Biochemist: A tryptophan sits at one end of this site, among other aromatic side chains and beside a stretch rich in glutamates. The target is a nucleotide pyrophosphohydrolase from Lactobacillaceae, and the binder is an 88-residue minibinder.

The target sequence is MSTETEKVIADLIAFRDQRQWQDFHTLTNLSRALGLEASEVEKIFLWKENDQALTQQDKTELKFELADVLTYAYYMCEKLKVDPNEIVEAKLAQNKKRHWQFEQKRGTK

The starting binder is SEKIEILKEFLAKAEEFRKNPNLDSDDLQDLADEVAEFLAENFASGQISAIAIRNLPPPKTSSIARRRKIRKIETRSEFYLDEAERAQ

The predicted pose of the binder on its target:
């Protein structure tokens, strides 16, 4: 894990522990929080036809909501004892090897 | 059920704050505290949702802080409303 990633996760854990929220950070609860923050990212685009419709204020809010999404994902990675960058790279390598043909065969009778 | 009606009321109040930027931000903070307490006491995952609402700056801090507070209230209330309706 990179030094920068280690620092971010350590800072997040210190913040959690200072507030004594450790017992609320079950994987079940963290997954709920992650999903809800992801829905808030989507809601920024409600009534936006395209990216050019986003105001600077919308982009600032998007930054904050993306930070919340990453925060809960990092808490989950810490709880699983995995490096978030390693799991993304491993899945990306796996995806590069797949043949997606079987997902497209429906529709022939 | 009483939970469904309370959650609908939270959503209606949040919409009023969304539509009316001149409504007092201290009243929005009071709504946020009420929502956070209700979620923490009434739903199994409610405490982490309460934390998400409480962890925001006060809504009077900026227009962005105000909008984020409203959105977190709405998103959590919508989720638990849908969950409660499915449980019927």
């Amino acid at each position: 894990m990179s030094t920068e990633t280690e620092k971010v996760i350590a800072d997040l854990i210190a913040f959690r522990d200072q507030r004594q929220w450790q017992d609320f950070h079950t994987l079940t609860n963290l997954s709920r929080a992650l999903g809800l923050e992801a829905s808030e990212v989507e809601k920024i685009f409600l009534w936006k036809e395209n990216d050019q419709a986003l105001t600077q204020q919308d982009k600032t809010e998007l930054k904050f909501e993306l930070a919340d999404v990453l925060t809960y994902a990092y808490y989950m990675c810490e709880k699983l004892k995995v490096d978030p960058n390693e799991i993304v790279e491993a899945k990306l390598a796996q995806n590069k090897k797949r043949h997606w043909q079987f997902e497209q065969k429906r529709g022939t009778k | 059920s009483e939970k469904i009606e309370i959650l609908k009321e939270f959503l209606a109040k949040a919409e009023e704050f969304r539509k009316n930027p001149n409504l007092d931000s201290d009243d929005l903070q009071d709504l946020a505290d009420e929502v956070a307490e209700f979620l923490a006491e009434n739903f199994a995952s409610g405490q982490i949702s309460a934390i998400a609402i409480r962890n925001l700056p006060p809504p009077k801090t900026s227009s962005i802080a105000r909008r984020r507070k409203i959105r977190k209230i709405e998103t959590r209330s919508e989720f638990y409303l849908d969950e409660a309706e499915r449980a019927q």

Structural biologist: All the structures and outcomes here are computed predictions, with no experimental check. Each step makes replacements in the best binder so far, which I call the template.

Biochemist: What happens with I51A, N55Y, R67F and E83D together?

Structural biologist: On binder helix 3, I51 rests against the target's W21 and F24, and N55 against its F15 and W21. On helix 4, R67 engages target Q57 and E61, and E83 pairs with target R32. The variant is a far poorer predicted binder, with no reliable placement on the target. Both helices change at once, so no single replacement can be blamed.

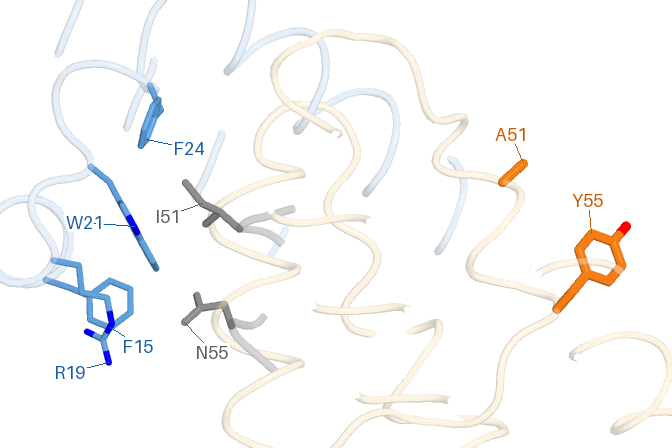
N55Y and I51A are overlaid on the template's pose near target F15, R19, W21 and F24, with old side chains gray, new ones orange and target residues blue. Dashes in these pictures mark polar contacts in a single prediction; only those that persist from model to model count as bonds in the text.

Biochemist: And I64V alone?

Structural biologist: I64, on helix 4, lies against target Q57, T60, E61 and F64. The replacement is predicted to be tolerated, without a gain, so the template stays. Valine reaches the same residues, suggesting that isoleucine's extra carbon adds little.

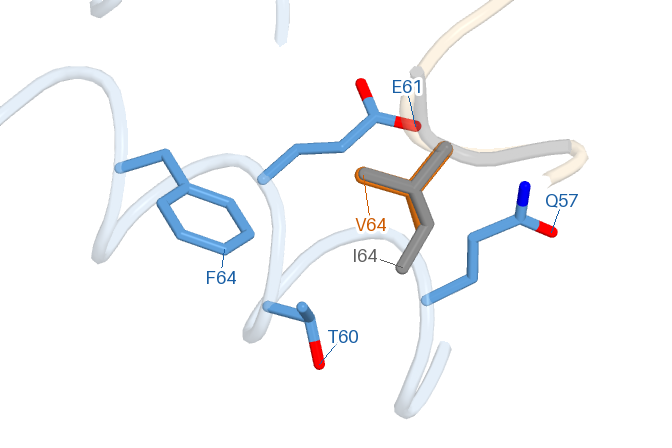
I64V is shown with target Q57, T60, E61 and F64.

Biochemist: What about R67M?

Structural biologist: R67 hydrogen-bonds to target Q57 and forms a salt bridge with E61. Predicted binding is far weaker, and no dependable complex emerges. Methionine keeps a long side chain but has no charge, so this particular template may have too little grip elsewhere to spare those polar contacts.

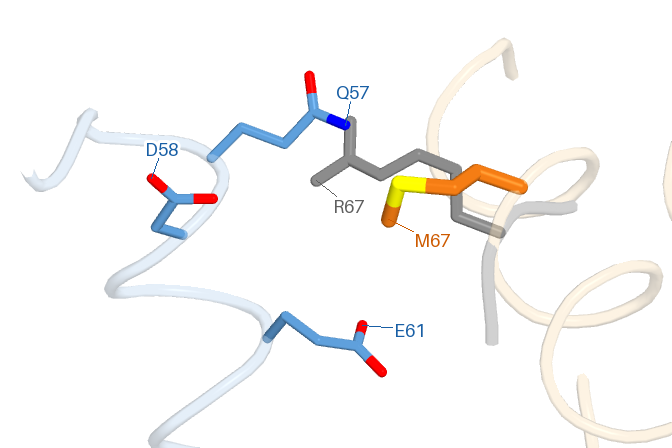
R67M appears beside target Q57, D58 and E61.

Biochemist: How do Q47M and T75V fare?

Structural biologist: Q47, on helix 3, touches target F24, and T75, on helix 4, touches target E40. The pair outperforms the template in silico and is carried forward. M47 stays against F24, while V75 adds target L36. Binder R71 also reaches target K43, though binder I48 loses target A33. Both new side chains are less polar, which plausibly suits a phenylalanine and a leucine, but their contributions cannot be separated.

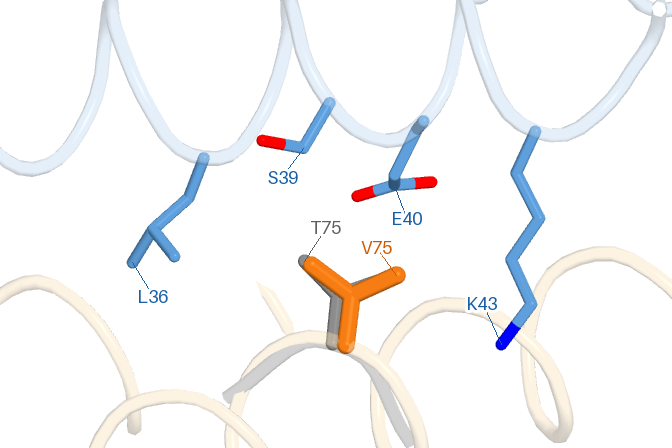
T75V is drawn with target L36, S39, E40 and K43.

Biochemist: The next step reverses two charges, with R76E and E78R.

Structural biologist: Both are on helix 4. R76 leans on target L36 and pairs with E37 and E40, while E78 pairs with target K43. The combination is predicted to be severely damaging, leaving the binder's position uncertain. Each new side chain would face its own charge, so repulsion is a likely cause at either position.

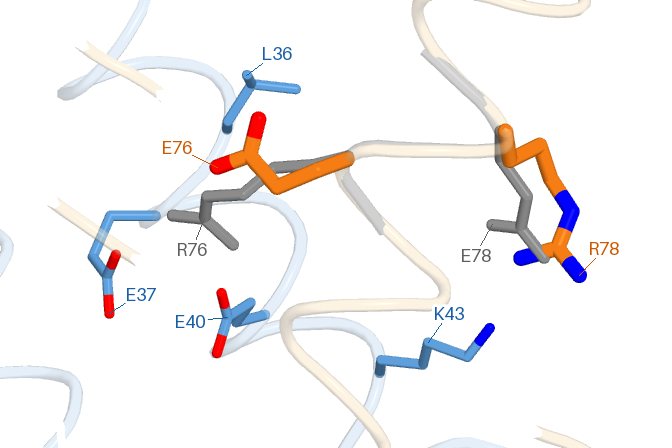
R76E and E78R are shown near target L36, E37, E40 and K43.

Biochemist: What if R76E comes with S45R?

Structural biologist: S45, in a binder loop, hydrogen-bonds to target R32, and R76 has the glutamate partners just described. This variant underperforms badly in silico and has no trustworthy pose. An arginine beside R32 and a glutamate among glutamates could both be repelled.

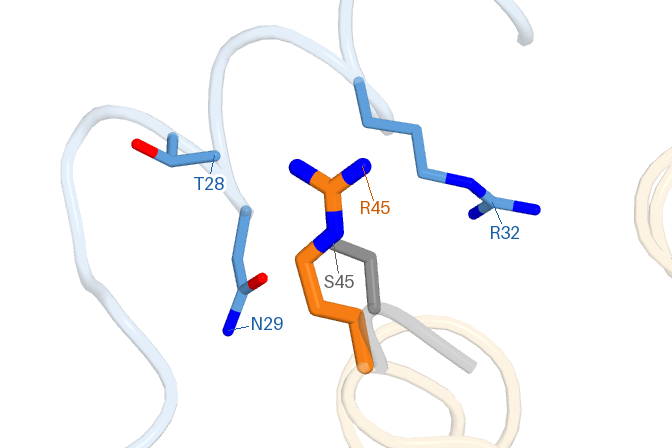
S45R appears with target T28, N29 and R32.

Biochemist: And I48D with R76H?

Structural biologist: I48, on helix 3, sits against target N29, while R76 bridges to target E37 and E40. The step is predicted to destabilize the complex greatly, and new contacts cannot be assigned. Aspartate may be costly to bury, and histidine is shorter than arginine and mostly neutral. Either could account for the loss.

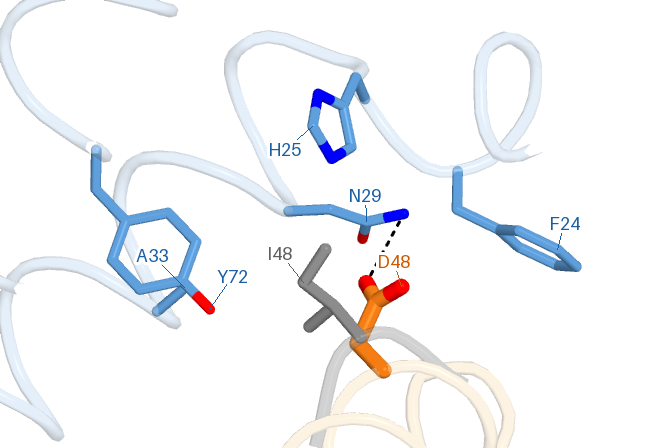
I48D is drawn among target F24, H25, N29, A33 and Y72.

Biochemist: What does E74M do by itself?

Structural biologist: In this template, E74 on helix 4 forms a salt bridge with target K43. Predicted binding is much weaker with methionine, which finds no lasting partner. Binder V75 picks up K43, but binder R71 loses target E40, and binder K72 loses its bridge to target E65. The glutamate may therefore help align a wider network of charges.

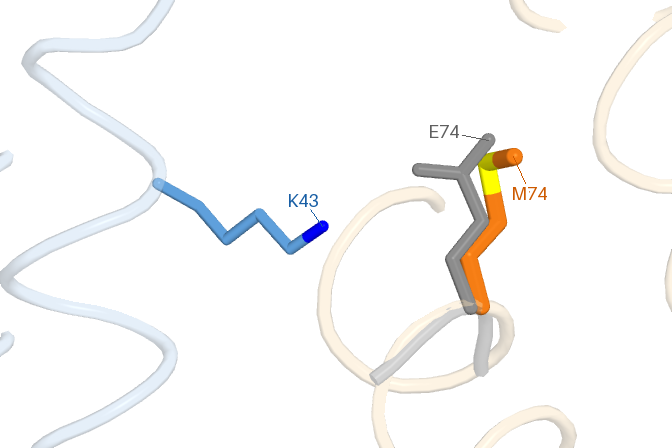
E74M is shown beside target K43.

Biochemist: How about I51E?

Structural biologist: I51 lies against the target's W21 and F24. The replacement is predicted to be advantageous and joins M47 and V75 in the template. E51 keeps both aromatic contacts and adds hydrogen bonds to target H25 and Y72, while binder I48 gains contact with target F24, L30 and A33. Glutamate's methylene groups apparently serve for packing while its carboxylate satisfies polar groups among the rings. An aromatic patch can offer hydrogen bonds that isoleucine leaves unused.

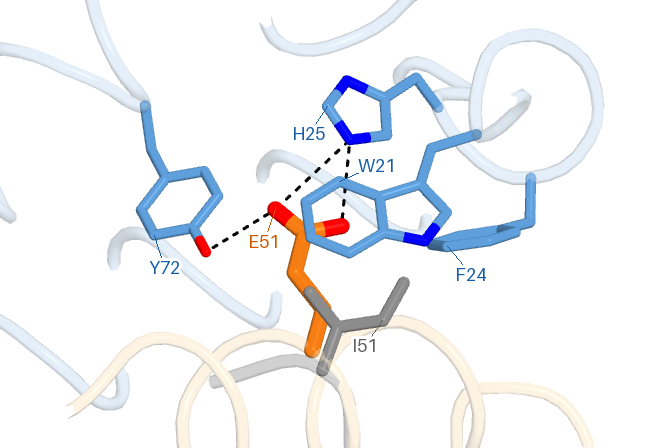
I51E appears with target W21, F24, H25 and Y72.

Biochemist: Next come E51A, R71W, Y80G and E83Q.

Structural biologist: E51 has those ring contacts and hydrogen bonds. R71, on helix 4, bridges to target E40, E61 and E65, while Y80 and E83 only graze target R32. The result is a much poorer predicted binder with no settled placement. Losing either the hydrogen bonds or the salt bridges could explain it, and glycine may also loosen the helix.

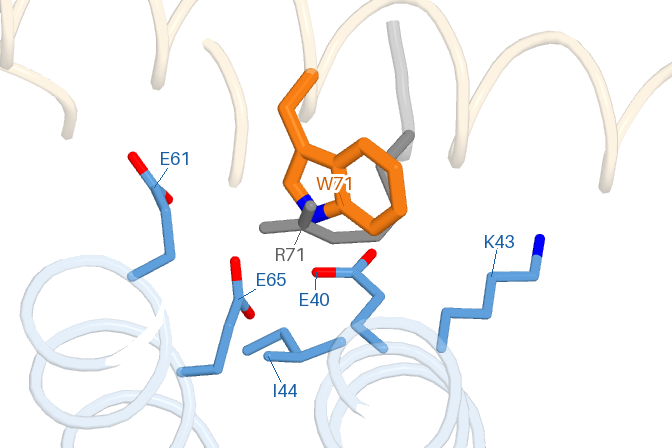
R71W is drawn with target E40, K43, I44, E61 and E65.

Biochemist: What does R67M do on the current template?

Structural biologist: R67 still hydrogen-bonds to target Q57 and pairs with E61. This time the replacement is predicted to be tolerated, with about the same result as arginine, which stays. M67 rests against E61, and binder R71 gains contact with target I44. Perhaps the replacements adopted since the earlier attempt secure the binder enough to spare these polar contacts. The cost of a replacement can depend on its background.

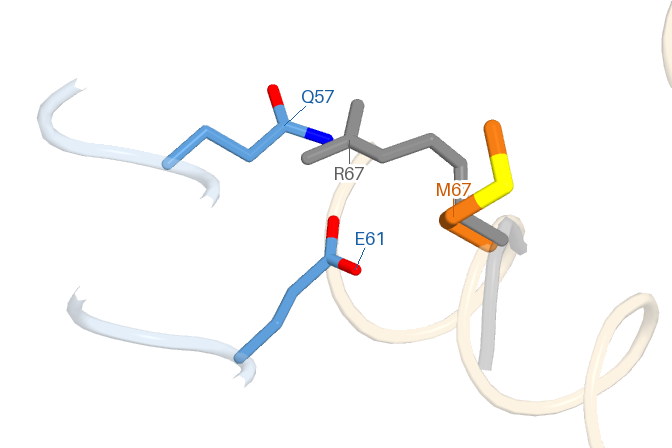
R67M is shown next to target Q57 and E61.

Biochemist: And the combination of I48V, S49M, K72M and E78R?

Structural biologist: I48 now nestles among target F24, N29, L30, A33 and Y72, and S49 just brushes target L36. K72 bridges to target E37, E40, E65 and D68, and E78 to target K43. The set is predicted to be highly damaging, with no credible bound arrangement. Removing a positive charge from that acidic cluster is a plausible cause, though nothing isolates it.

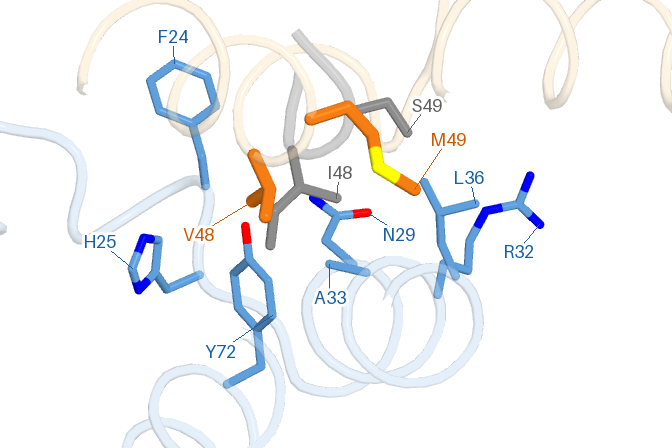
I48V and S49M appear with target F24, H25, N29, R32, A33, L36 and Y72.

Biochemist: How does I64V fare in this background?

Structural biologist: Here I64 touches target T60, E61 and F64. Predicted binding is essentially unchanged, and the template keeps isoleucine. Valine holds those contacts and adds target Q57, so either branched side chain seems adequate.

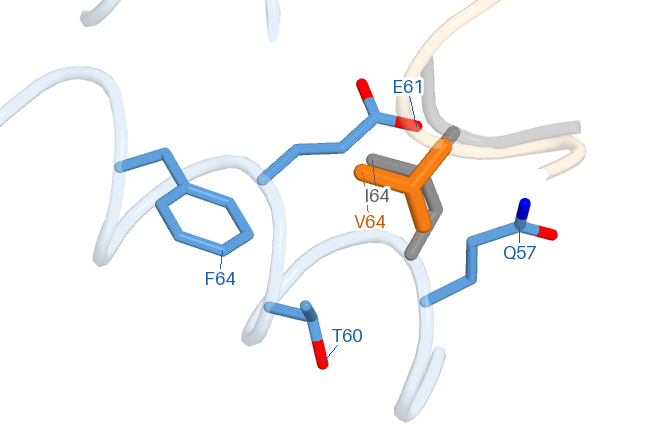
I64V is drawn against target Q57, T60, E61 and F64.

Biochemist: What about S45L, A52R, R67K and R71W?

Structural biologist: S45 hydrogen-bonds to target R32, and A52 lightly contacts target E37 and Y72. R67 engages target Q57 and E61, and R71 bridges to target E40, E61 and E65. In silico the variant underperforms by a wide margin, and its contacts are unresolved. Tryptophan cannot replace R71's salt bridges, which fits both steps containing it, but crowding at position 52 or the lost serine hydroxyl could also matter.

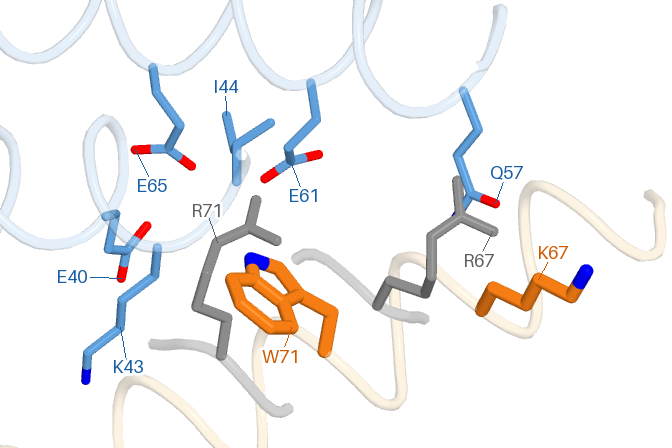
R71W and R67K are shown with target E40, K43, I44, Q57, E61 and E65.

Biochemist: Then A52F, R67A, E78P and Y80N?

Structural biologist: A52 and Y80 hardly reach the target, whereas R67 and E78 pair with its E61 and K43, respectively. These replacements are predicted to destabilize the complex severely, and no convincing pose remains. Proline could disrupt helix 4 as well as remove a salt bridge, and phenylalanine may not fit where alanine does.

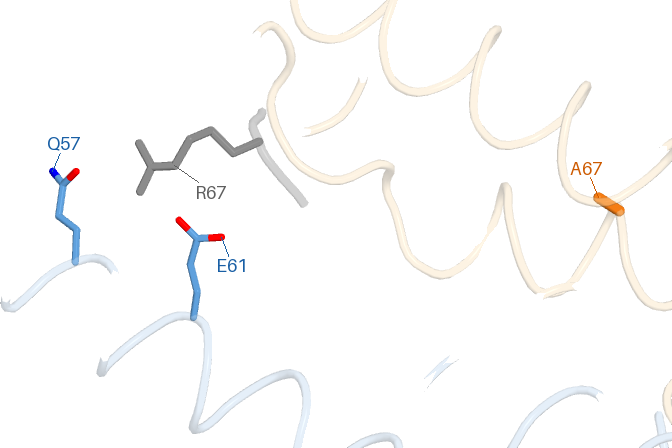
R67A is overlaid on the template's pose beside target Q57 and E61.

Biochemist: What follows from R68A with E83R?

Structural biologist: R68, on helix 4, lies along target F64 and bridges to E65 and D68, while E83 skims target R32. Predicted binding is far weaker, with the binder's location in doubt. Alanine would give up both packing and charge pairing, and arginine at position 83 could repel R32.

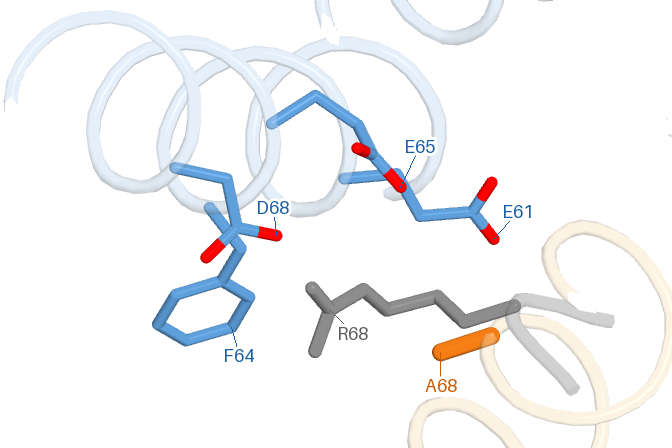
R68A appears with target E61, F64, E65 and D68.

Biochemist: And N55T, S63N, I64V and R66Y?

Structural biologist: N55 touches target F15 and W21, and I64 touches target T60, E61 and F64. S63 only grazes target Q57, and R66 has no consistent target partner. This variant is a better predicted binder and becomes the template. T55 and N63 keep the same neighbours, Y66 still has no steady partner, V64 adds Q57, and binder R71 gains target I44. These small shifts do not clearly explain the gain. Since I64V alone is neutral, at least one other replacement probably contributes.

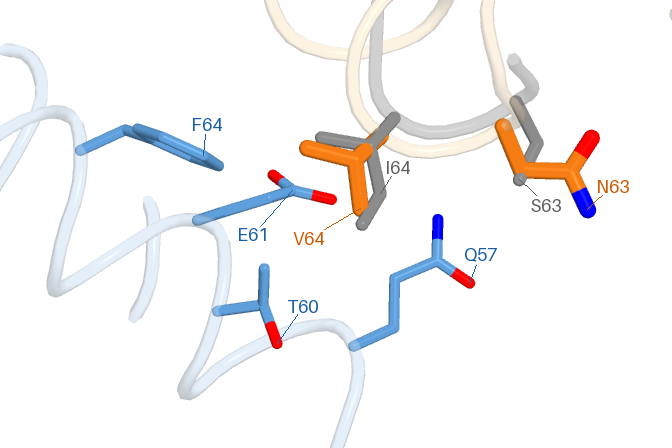
I64V and S63N are drawn with target Q57, T60, E61 and F64.

Biochemist: Which design is best overall?

Structural biologist: That one, which carries Q47M, I51E, N55T, S63N, I64V, R66Y and T75V. It far outperforms the starting binder in silico, and its interface is predicted with confidence.

Its sequence is SEKIEILKEFLAKAEEFRKNPNLDSDDLQDLADEVAEFLAENFASGMISAEAIRTLPPPKTSNVAYRRKIRKIEVRSEFYLDEAERAQ

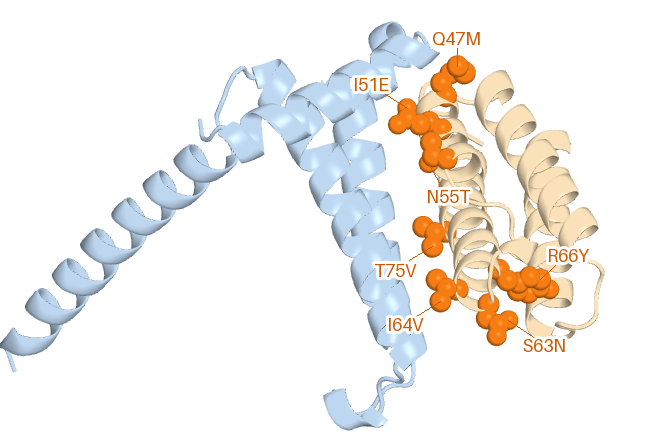
The whole final complex is shown with the target pale blue, the binder pale orange and side chains that differ from the start as orange spheres.

Biochemist: So what does this target want from a binder?

Structural biologist: The predictions favor two helices with different jobs. Helix 3 covers the target's aromatic patch with M47, I48 and T55, while E51 both packs there and hydrogen-bonds to target H25 and Y72. That glutamate is the only gain traced to a single replacement. Nearby, the small, polar S45 meets target R32.

On helix 4, they favor positive side chains at 68, 71, 72 and 76, facing the target's E37, E40, E61, E65 and D68. Glutamates at 74 and 78 face target K43, and another at 83 faces R32. Nonpolar V75 and F79 cover target L36. Position 64 accepts isoleucine or valine, and arginine is the safer choice at 67, where methionine is tolerated only in an improved template.

The predictions argue against neutralizing E74 and, less certainly because those replacements come in groups, against removing or reversing the other paired charges. With the same caution, avoid aspartate at 48, alanine at 51, bulky residues at 52, and proline or glycine within helix 4.